# Side-chain changes in a minibinder against ribulose-phosphate 3-epimerase

The target was ribulose-phosphate 3-epimerase from Actinomycetes, an enzyme of the pentose phosphate pathway. The site combined several β-strands with neighboring helices and loops, offering backbone groups for hydrogen bonding and hydrophobic patches interspersed with charged residues.

Target sequence, possibly a single domain: MEATDDPVSLARHIRAAGVQAGFSLRPGTPIEPYLPTLDEFDLVLIMSVEPGFGGQKFMPDQLDKVRALRHEITTRGLATLIEIDGGISADTIAQAAEAGCDAFVAGSAIFTNDDPAAAVTNLRTLATL

Starting sequence of the 93-residue minibinder: SASPRDRGPLLLEATLRGDTIRYAVLPLTRDEDARRGFARRSRAYAAAFPGVTVREDPAGILTFDIPKASLAAHAALLRLQIAFLQERRRRAQ

The two are predicted to dock like this:
């Protein structure tokens, strides 16, 4: 995918500009510095691929961040949401949901399916187990 | 009623189309009342912002077309999604 025509990146920047400061964590960024002020954010975005290229593989070790955030949110009774972006598909959505994600950003993998309605039903089932 | 593990919408794709951004959003809840409620609120949101349209396809994907320059409309879309997700989260606890 061409970096100059990445509409998902553009949409994320535009979307974030109008919400109380959310933050996004690249794969190399630890969560610990952000925990003390987590309650000030409506949403944390966990990136599960390295930015800059489409089609990159899902990084399951990033789910350790999700689990730690979910634990902190639950323990402190916070309303902060966890969103995950990168490599989400039928193969990965269930483990992301189990780790504690509230929302999932998927790419064109859904649109390349011959039966989009079946793909939607499958993803919905996997995300709500 | 709603599954305790319902997590909210999936953002499938955002596409730059000239001076508009198209968002495809899939509510992942298995709760039909919640999905219909989100679709209703999405239509109300679109009616409140100049140049914003929303439509739902047979698979349940909601497609929003939003003027690129309307930061308020993009922010309002995200707030709509956050409100839905927070409500689902509260019901799951």
């Amino acid at each position: 995918m061409e970096a100059t025509d990445d509409p998902v990146s553009l949409a994320r920047h535009i979307r974030a500009a109008g919400v109380q400061a959310g933050f996004s964590l690249r794969p190399g960024t630890p969560i610990e510095p952000y925990l003390p002020t987590l309650d000030e954010f409506d949403l944390v975005l966990i990136m599960s691929v390295e930015p800059g290229f489409g089609g990159q593989k899902f990084m399951p070790d990033q789910l350790d961040k999700v689990r730690a955030l979910r634990h902190e949110i639950t323990t402190r009774g916070l309303a902060t949401l966890i969103e995950i972006d990168g490599g989400i598909s039928a193969d990965t959505i269930a483990q992301a949901a189990e780790a504690g994600c509230d929302a999932f950003v998927a790419g064109s993998a859904i649109f390349t399916n011959d039966d989009p309605a079946a793909a939607v039903t499958n993803l919905r089932t996997l995300a709500t187990l | 009623s709603a599954s305790p593990r319902d997590r909210g919408p999936l953002l499938l794709e955002a596409t730059l189309r000239g001076d508009t951004i198209r968002y495809a959003v899939l509510p992942l809840t298995r709760d039909e009342d919640a999905r219909r409620g989100f679709a209703r609120r999405s239509r109300a949101y679109a009616a409140a912002f100049p140049g914003v349209t929303v439509r739902e396809d047979p698979a349940g994907i909601l497609t929003f077309d939003i003027p690129k320059a309307s930061l308020a409309a993009h922010a309002a879309l995200l707030r709509l999604q956050i409100a839905f997700l927070q409500e689902r989260r509260r019901r799951a606890q």

All structures and binding outcomes described here were estimated by computation, and none was measured. Each candidate carried changes chosen by a script and was compared with the template, the best design up to that point. The starting design served as the first template.

## T15->F

Binder T15, in the first strand, only grazed target P7. Given T15->F, the candidate was expected to fall short of the template in binding the target. The phenylalanine found no lasting partner, and binder R89 lost its packing against target R70 and its salt bridge to target D102. The larger ring may have shifted the binder without adding useful contact. The change was discarded.

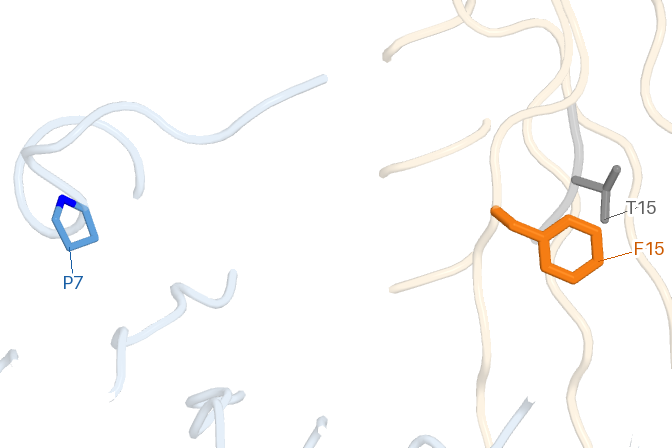
T15->F beside target P7, with the old side chain in gray, the new one in orange and the target's residues in blue. Throughout, dashed lines are the polar contacts of just the one model drawn; the discussion ignores those that don't recur across predictions.

## T29->W

Binder T29, in a loop, hydrogen-bonded through its backbone to target R124. Bearing T29->W, the binder was predicted to bind with about the same strength. The tryptophan merely brushed R124, while binder Q81 lost its hydrogen bond to target R15 and binder R89 its packing on target R70. A large side chain apparently offered little where it had so little to lie against. The template was kept.

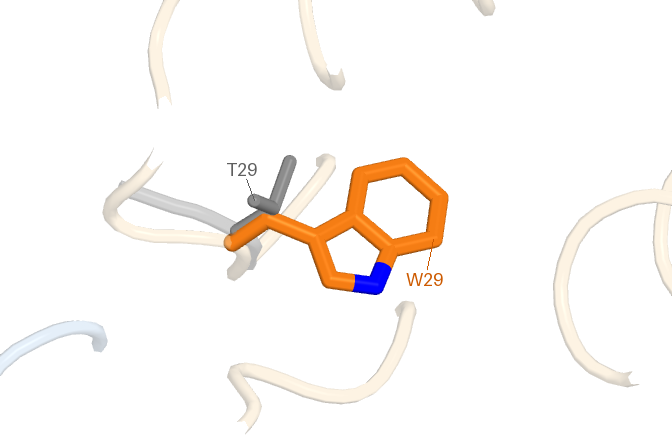
T29->W, with no target residue near enough to be drawn.

## E13->R

Binder E13, in the first strand, rested against target F111. Modeling suggested that, upon E13->R, the binder gained affinity. The arginine kept the F111 contact and also reached target S108, while binder L71 came to rest on target I14. The longer side chain probably covered more of this patch, although the reversal of charge may also have mattered. This candidate became the template.

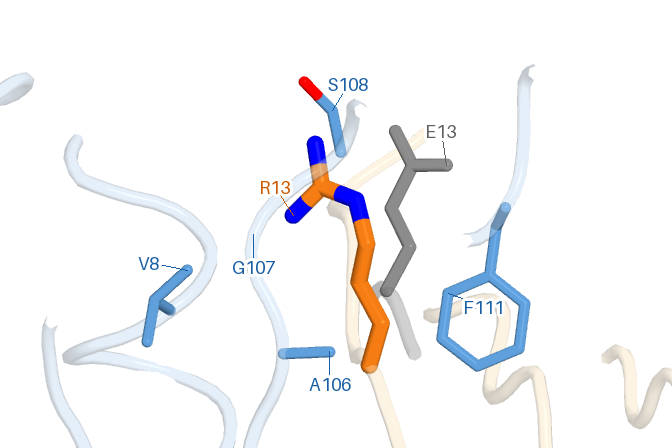
E13->R among target V8, A106, G107, S108 and F111.

## R5->D

Binder R5, in the N-terminal loop, lay against target T128 and L129 and hydrogen-bonded to the L129 backbone. If R5->D was made, the prediction was that the binder would bind about equally well. The aspartate only skimmed T128. Binder D6 also left T128, and binder L28 and R30 lost contacts with target R124. These loop interactions therefore seemed dispensable, but the change offered no advantage and was not retained.

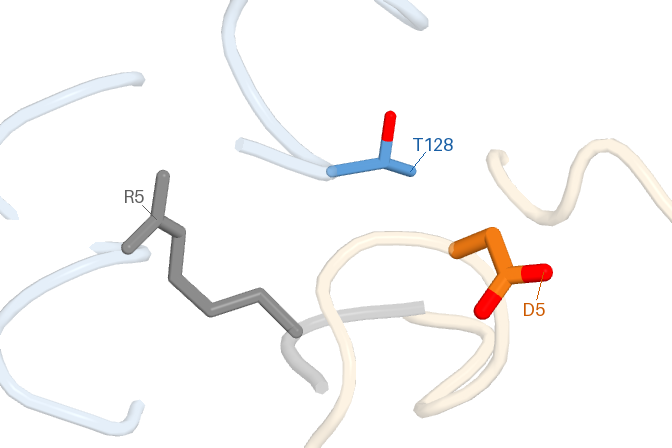
R5->D near target T128, with the old binder laid onto the new pose.

## A24->V

Binder A24, in the second strand, touched target F111. Given A24->V, the candidate was expected to bind far more weakly than the template. Valine still met F111, but binder L12, R13 and D6 lost their packing on target V105, S108 and T128, respectively. Because valine branches close to the backbone, it may have pushed the binder's first strand out of position. Alanine was kept.

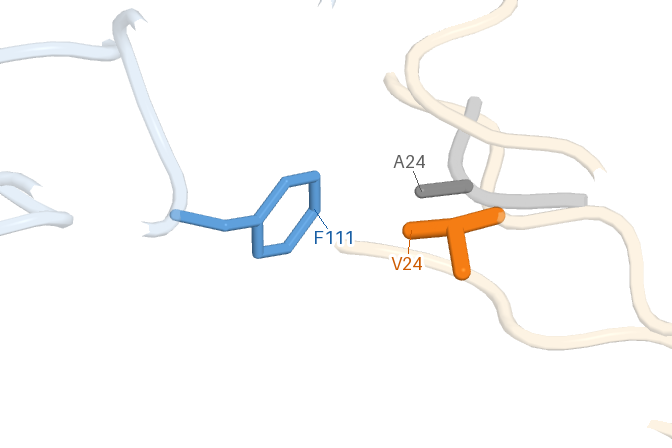
A24->V beside target F111.

## L11->E + L85->V

Binder L11, in the first strand, sat among target F104, A106, I110 and F111, while binder L85, in the second helix, met target L81 and D102. Bearing both changes, the binder was predicted to bind much less strongly, and it could not be placed reliably on the target. Burying a carboxylate in a hydrophobic pocket was a plausible cause, but its effect could not be separated from that of shortening L85. Both changes were dropped.

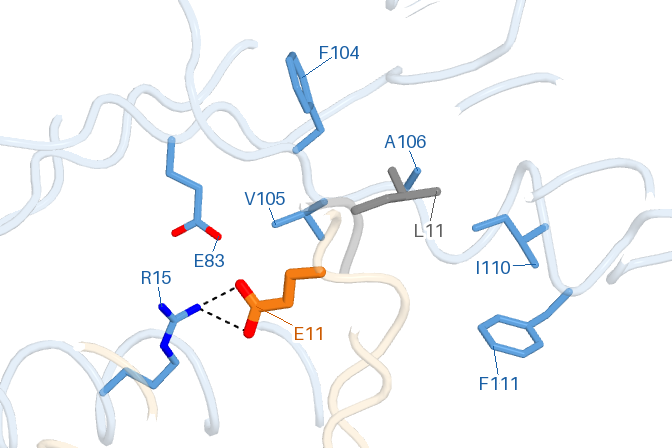
L11->E with target F104, A106, I110, F111 and nearby residues.

## R35->D

Binder R35, in the first helix, lay against target R124 despite their shared positive charge. Modeling suggested that, upon R35->D, the binder lost much of its affinity. No dependable binding arrangement emerged, so contacts could not explain the result. An opposite charge might have looked attractive, but the short aspartate perhaps could not replace arginine's packing or its role within the binder. The template stood.

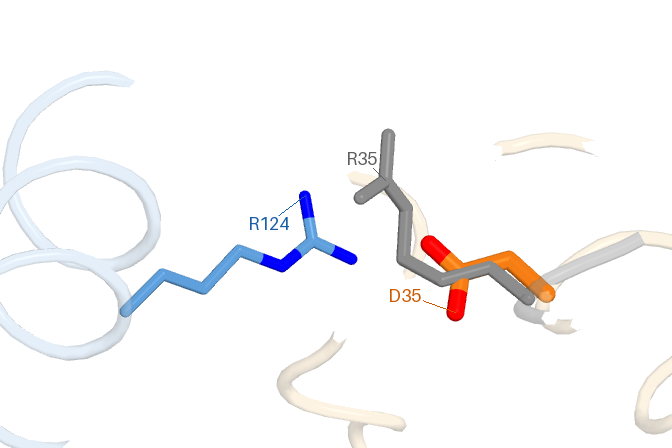
R35->D beside target R124.

## R89->W

Binder R89, in the second helix, formed a salt bridge with target D102 and leaned on the like-charged target R70. Given R89->W, the candidate was expected to fall far short of the template in binding. Tryptophan still touched R70 but could form no salt bridge. Binder L11 lost contact with target I110, and binder P4 replaced D6 against target T128. The bulky ring may thus have disturbed the fit well beyond its own position. The change was rejected.

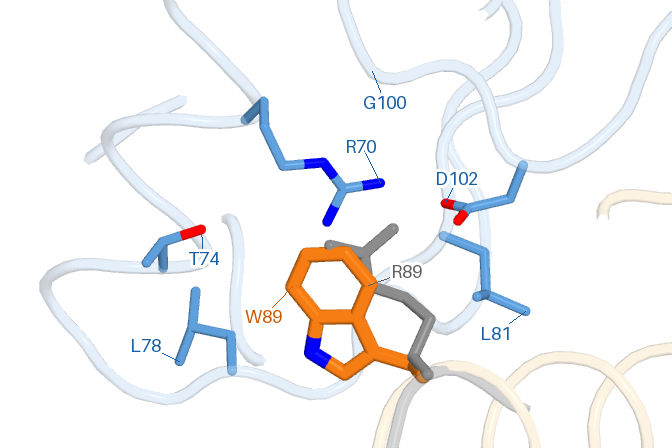
R89->W with target R70, T74, L78, L81, G100 and D102.

## I21->E

Binder I21, in the second strand, contacted target A11. Bearing I21->E, the binder was predicted to bind far less strongly, and its position on the target became uncertain. The target helix here also carried L10 and I14, so glutamate probably faced a nonpolar surface that could not compensate for the water it would have to shed. Isoleucine stayed.

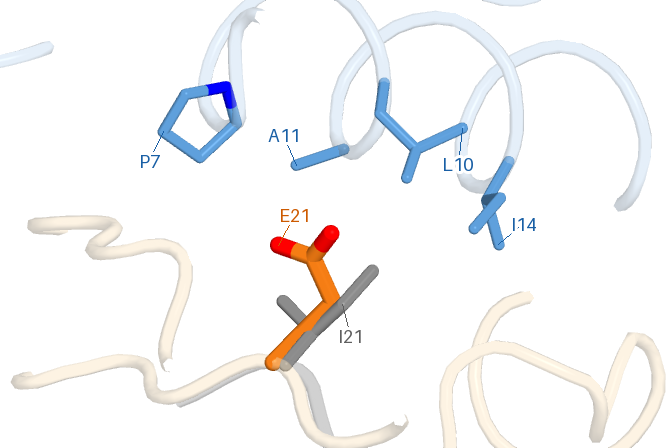
I21->E near target P7, L10, A11 and I14, with the candidate laid onto the template's pose.

## L10->K

Binder L10, in the first strand, formed backbone-to-backbone hydrogen bonds with target D102 and F104. If L10->K was made, the binder was expected to bind much worse. No trustworthy model of the complex resulted. Lysine has the same backbone groups as leucine, so the hydrophobic side chain may have been needed to hold the strand in place for pairing. The template was unchanged.

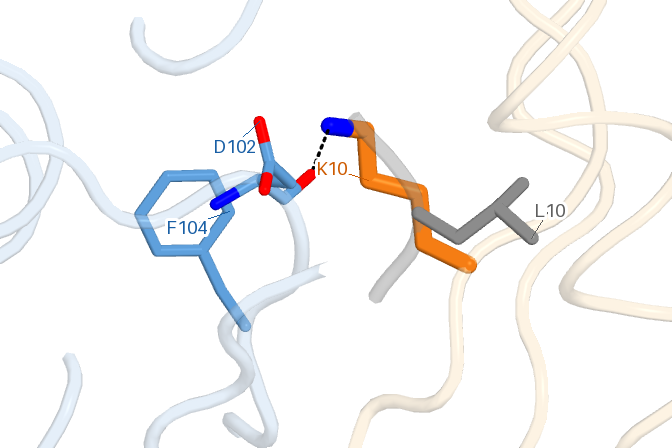
L10->K beside target D102 and F104.

## K68->M

Binder K68, in a loop, rested on target L10. Modeling suggested that, upon K68->M, the binder roughly retained its affinity. Methionine made only glancing contact with target L10 and I14. Binder L71 left I14, and binder R7 lost its hydrogen bond to the backbone of target A97. The position seemed too peripheral to reward a nonpolar side chain, and the change was not carried forward.

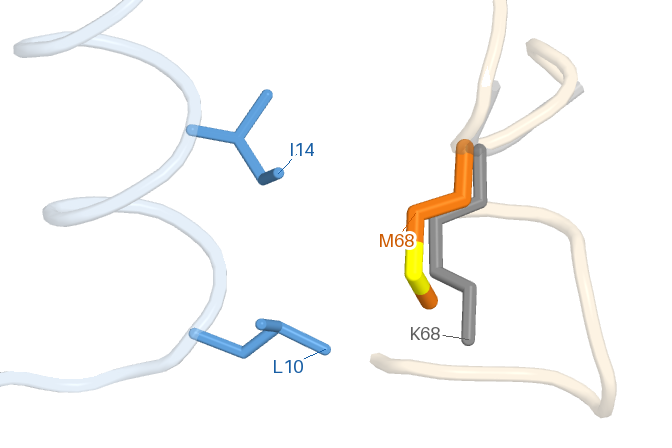
K68->M near target L10 and I14.

## R5->Y + L10->D

Binder R5 contacted target T128 and L129, and the backbone of binder L10 paired with target D102 and F104. Given R5->Y + L10->D, the candidate was expected to bind far more weakly than the template, and it had no well-defined placement. The result resembled that of L10->K and was consistent with charge being unwelcome at binder position 10, though the tyrosine could have contributed. Neither change was kept.

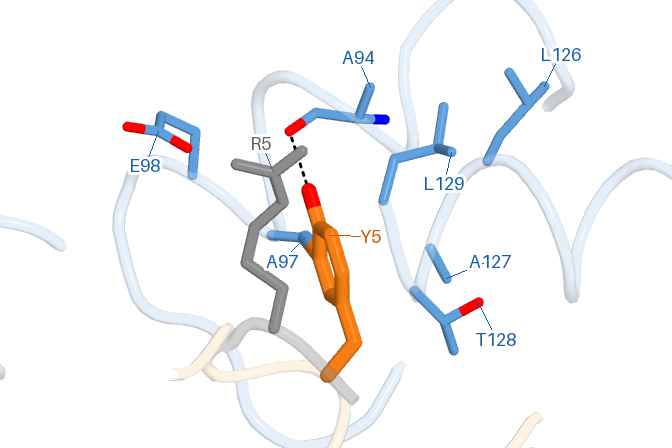
R5->Y with target A97, E98, T128, L129 and nearby residues.

## L11->Y + A24->W

Binder L11 occupied the pocket formed by target F104, A106, I110 and F111, and binder A24 also touched F111. Bearing both aromatic replacements, the binder was predicted to bind much less strongly. Its contacts could no longer be assigned with confidence. Two large rings near F111 may have overcrowded the interface, but neither was tested alone. The candidate was set aside.

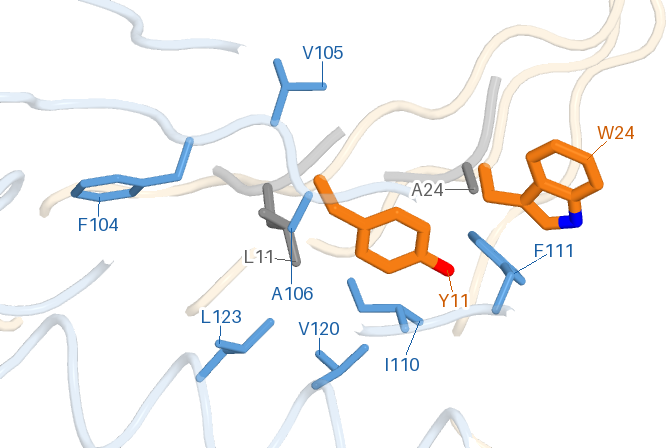
L11->Y + A24->W among target F104, V105, A106, I110, F111, V120 and L123.

## D6->N + R89->K

Binder D6, in the N-terminal loop, touched target T128, while binder R89 met target R70 and paired with target D102. Modeling suggested that, upon D6->N + R89->K, the binder lost a great deal of affinity. Asparagine made no persistent contact, and lysine stayed near the positive R70 without the packing or salt bridge. Binder Q86 also lost its hold on target A79 and L81, and binder L71 left target I14. Seemingly conservative changes had apparently loosened the second helix, though the share of each was unknown. Both were discarded.

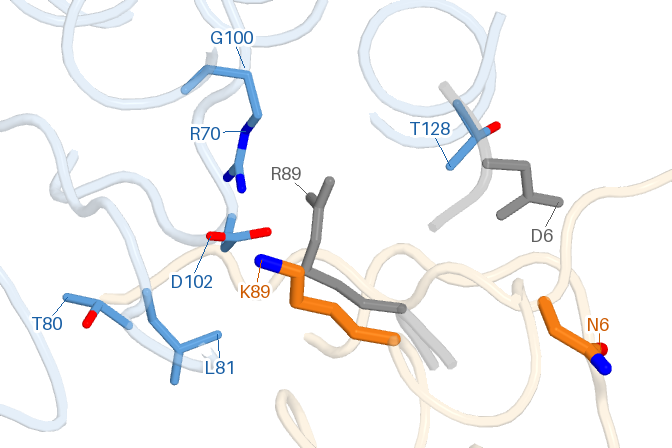
D6->N + R89->K with target R70, T80, L81, G100, D102 and T128.

## Q86->I

Binder Q86, in the second helix, hydrogen-bonded to the backbone of target A79 and lay against target L81. If Q86->I was made, the binder was predicted to bind far worse. The isoleucine side chain could not form that bond and scarcely reached L81. Strand pairing also shifted, with binder G8 replacing L10 as the backbone partner of target D102. Glutamine probably helped to fix the helix in position, and it was retained.

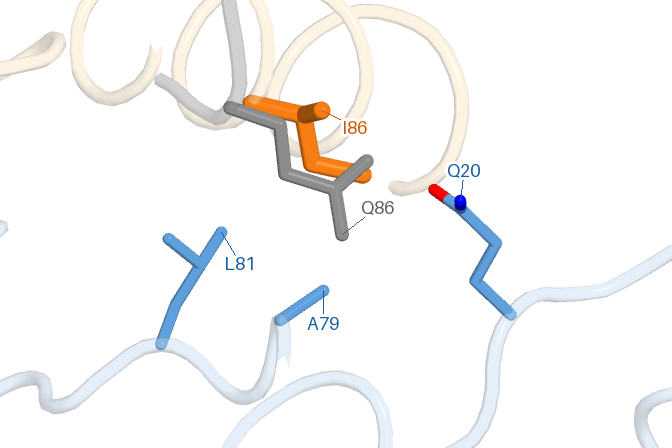
Q86->I near target Q20, A79 and L81.

## A24->D + R30->Q

Binder A24 touched target F111, while binder R30, in a loop, lay against target R124 and hydrogen-bonded to target T128. Given A24->D + R30->Q, the candidate was expected to surpass the template in binding. Aspartate kept the F111 contact, and glutamine both hydrogen-bonded to T128 and packed against it. Binder L28 and T29 lost their backbone bonds to R124, and binder L11 left target A106.

Removing a positive charge beside R124 may have eased repulsion, and aspartate, which unlike valine is not branched at the β-carbon, may have fitted more easily beside F111. Neither change was isolated, so neither could take the credit. This candidate became the template.

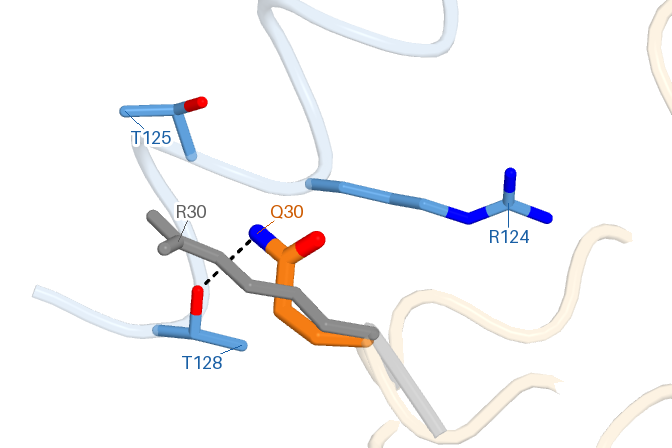
R30->Q beside target R124, T125 and T128.

## L16->I + A59->R

Binder L16, in the first strand, contacted target P7 and L10, and binder A59, in a loop, touched target P116. Bearing L16->I + A59->R, the binder was predicted to bind less strongly. Isoleucine kept only target L10, arginine lay against target A117 and V120, and binder I61 lost its contact with V120. Either the loss of P7 or the displacement of I61 might have been responsible. The template was kept.

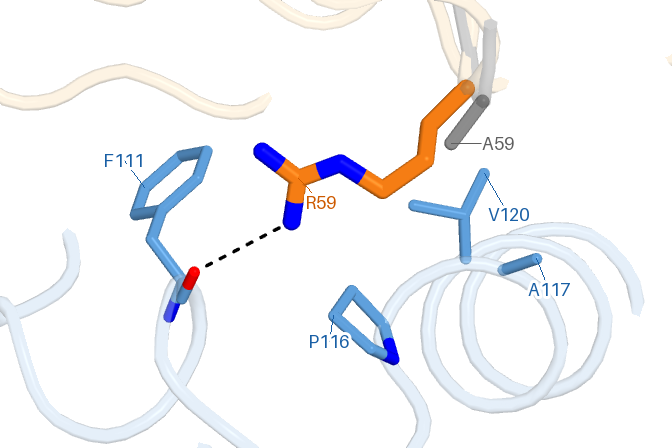
A59->R with target F111, P116, A117 and V120.

## L78->R + I82->F

In the second helix, binder L78 rested on target R15 and V19, and binder I82 on target D42 and L81. Modeling suggested that, upon L78->R + I82->F, the binder kept about the same affinity. Arginine exchanged the leucine's packing for a salt bridge to target E83, while phenylalanine extended its position's contacts to target Q20 and L43. Elsewhere, binder L11 regained target A106, but binder L12 lost its packing on target V105. Gains and losses may have canceled, and the changes were not adopted.

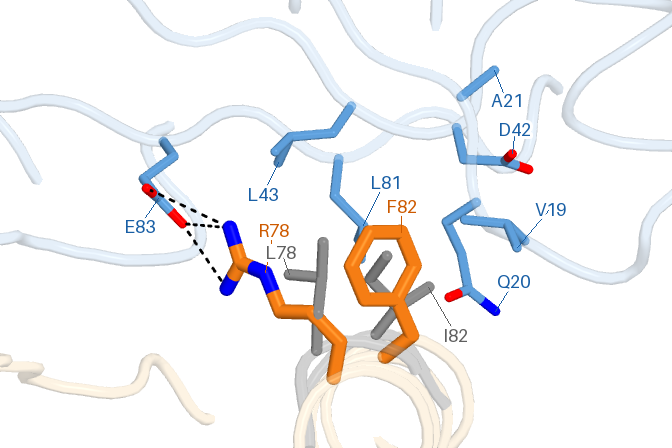
L78->R + I82->F among target V19, Q20, A21, D42, L43, L81 and E83.

## The resulting design

The best design carried E13->R + A24->D + R30->Q and was predicted to bind far better than the starting minibinder, with a confidently modeled interface.

Final sequence: SASPRDRGPLLLRATLRGDTIRYDVLPLTQDEDARRGFARRSRAYAAAFPGVTVREDPAGILTFDIPKASLAAHAALLRLQIAFLQERRRRAQ

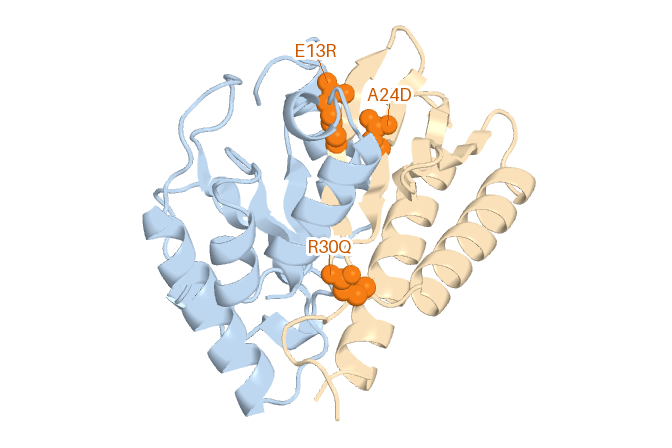
The final complex, with the target in pale blue, the binder in pale orange and the side chains that differ from the start as orange spheres.

## What the target wants from a binder

The predictions favored an interface built around the binder's first strand, where L10 and L12 paired with the target backbone at D102, F104 and A106. Binder L11 supplied aliphatic packing against target F104, I110 and F111, and arginine was preferred to glutamate at binder position 13, beside target S108 and F111. Binder L26, L28 and I61 extended the hydrophobic contact along the target helix bearing V120 and L123. On the binder's second helix, nonpolar L78, I82 and L85 covered target V19 and L81, supported by a hydrogen-bonding glutamine at position 86. Aspartate at binder position 24 and glutamine at 30 were favored as a pair.

Arginine at binder positions 35 and 89 fared better than the replacements tried, despite nearby positive charges and although R89 had no salt bridge in the final model. The predictions disfavored charge at binder position 10, glutamate at 21, valine at 24, phenylalanine at 15 and isoleucine at 86, as well as the combinations that placed charge or aromatic bulk at 11. Binder loop positions 5, 29 and 68 tolerated the single changes tried but gained nothing from them.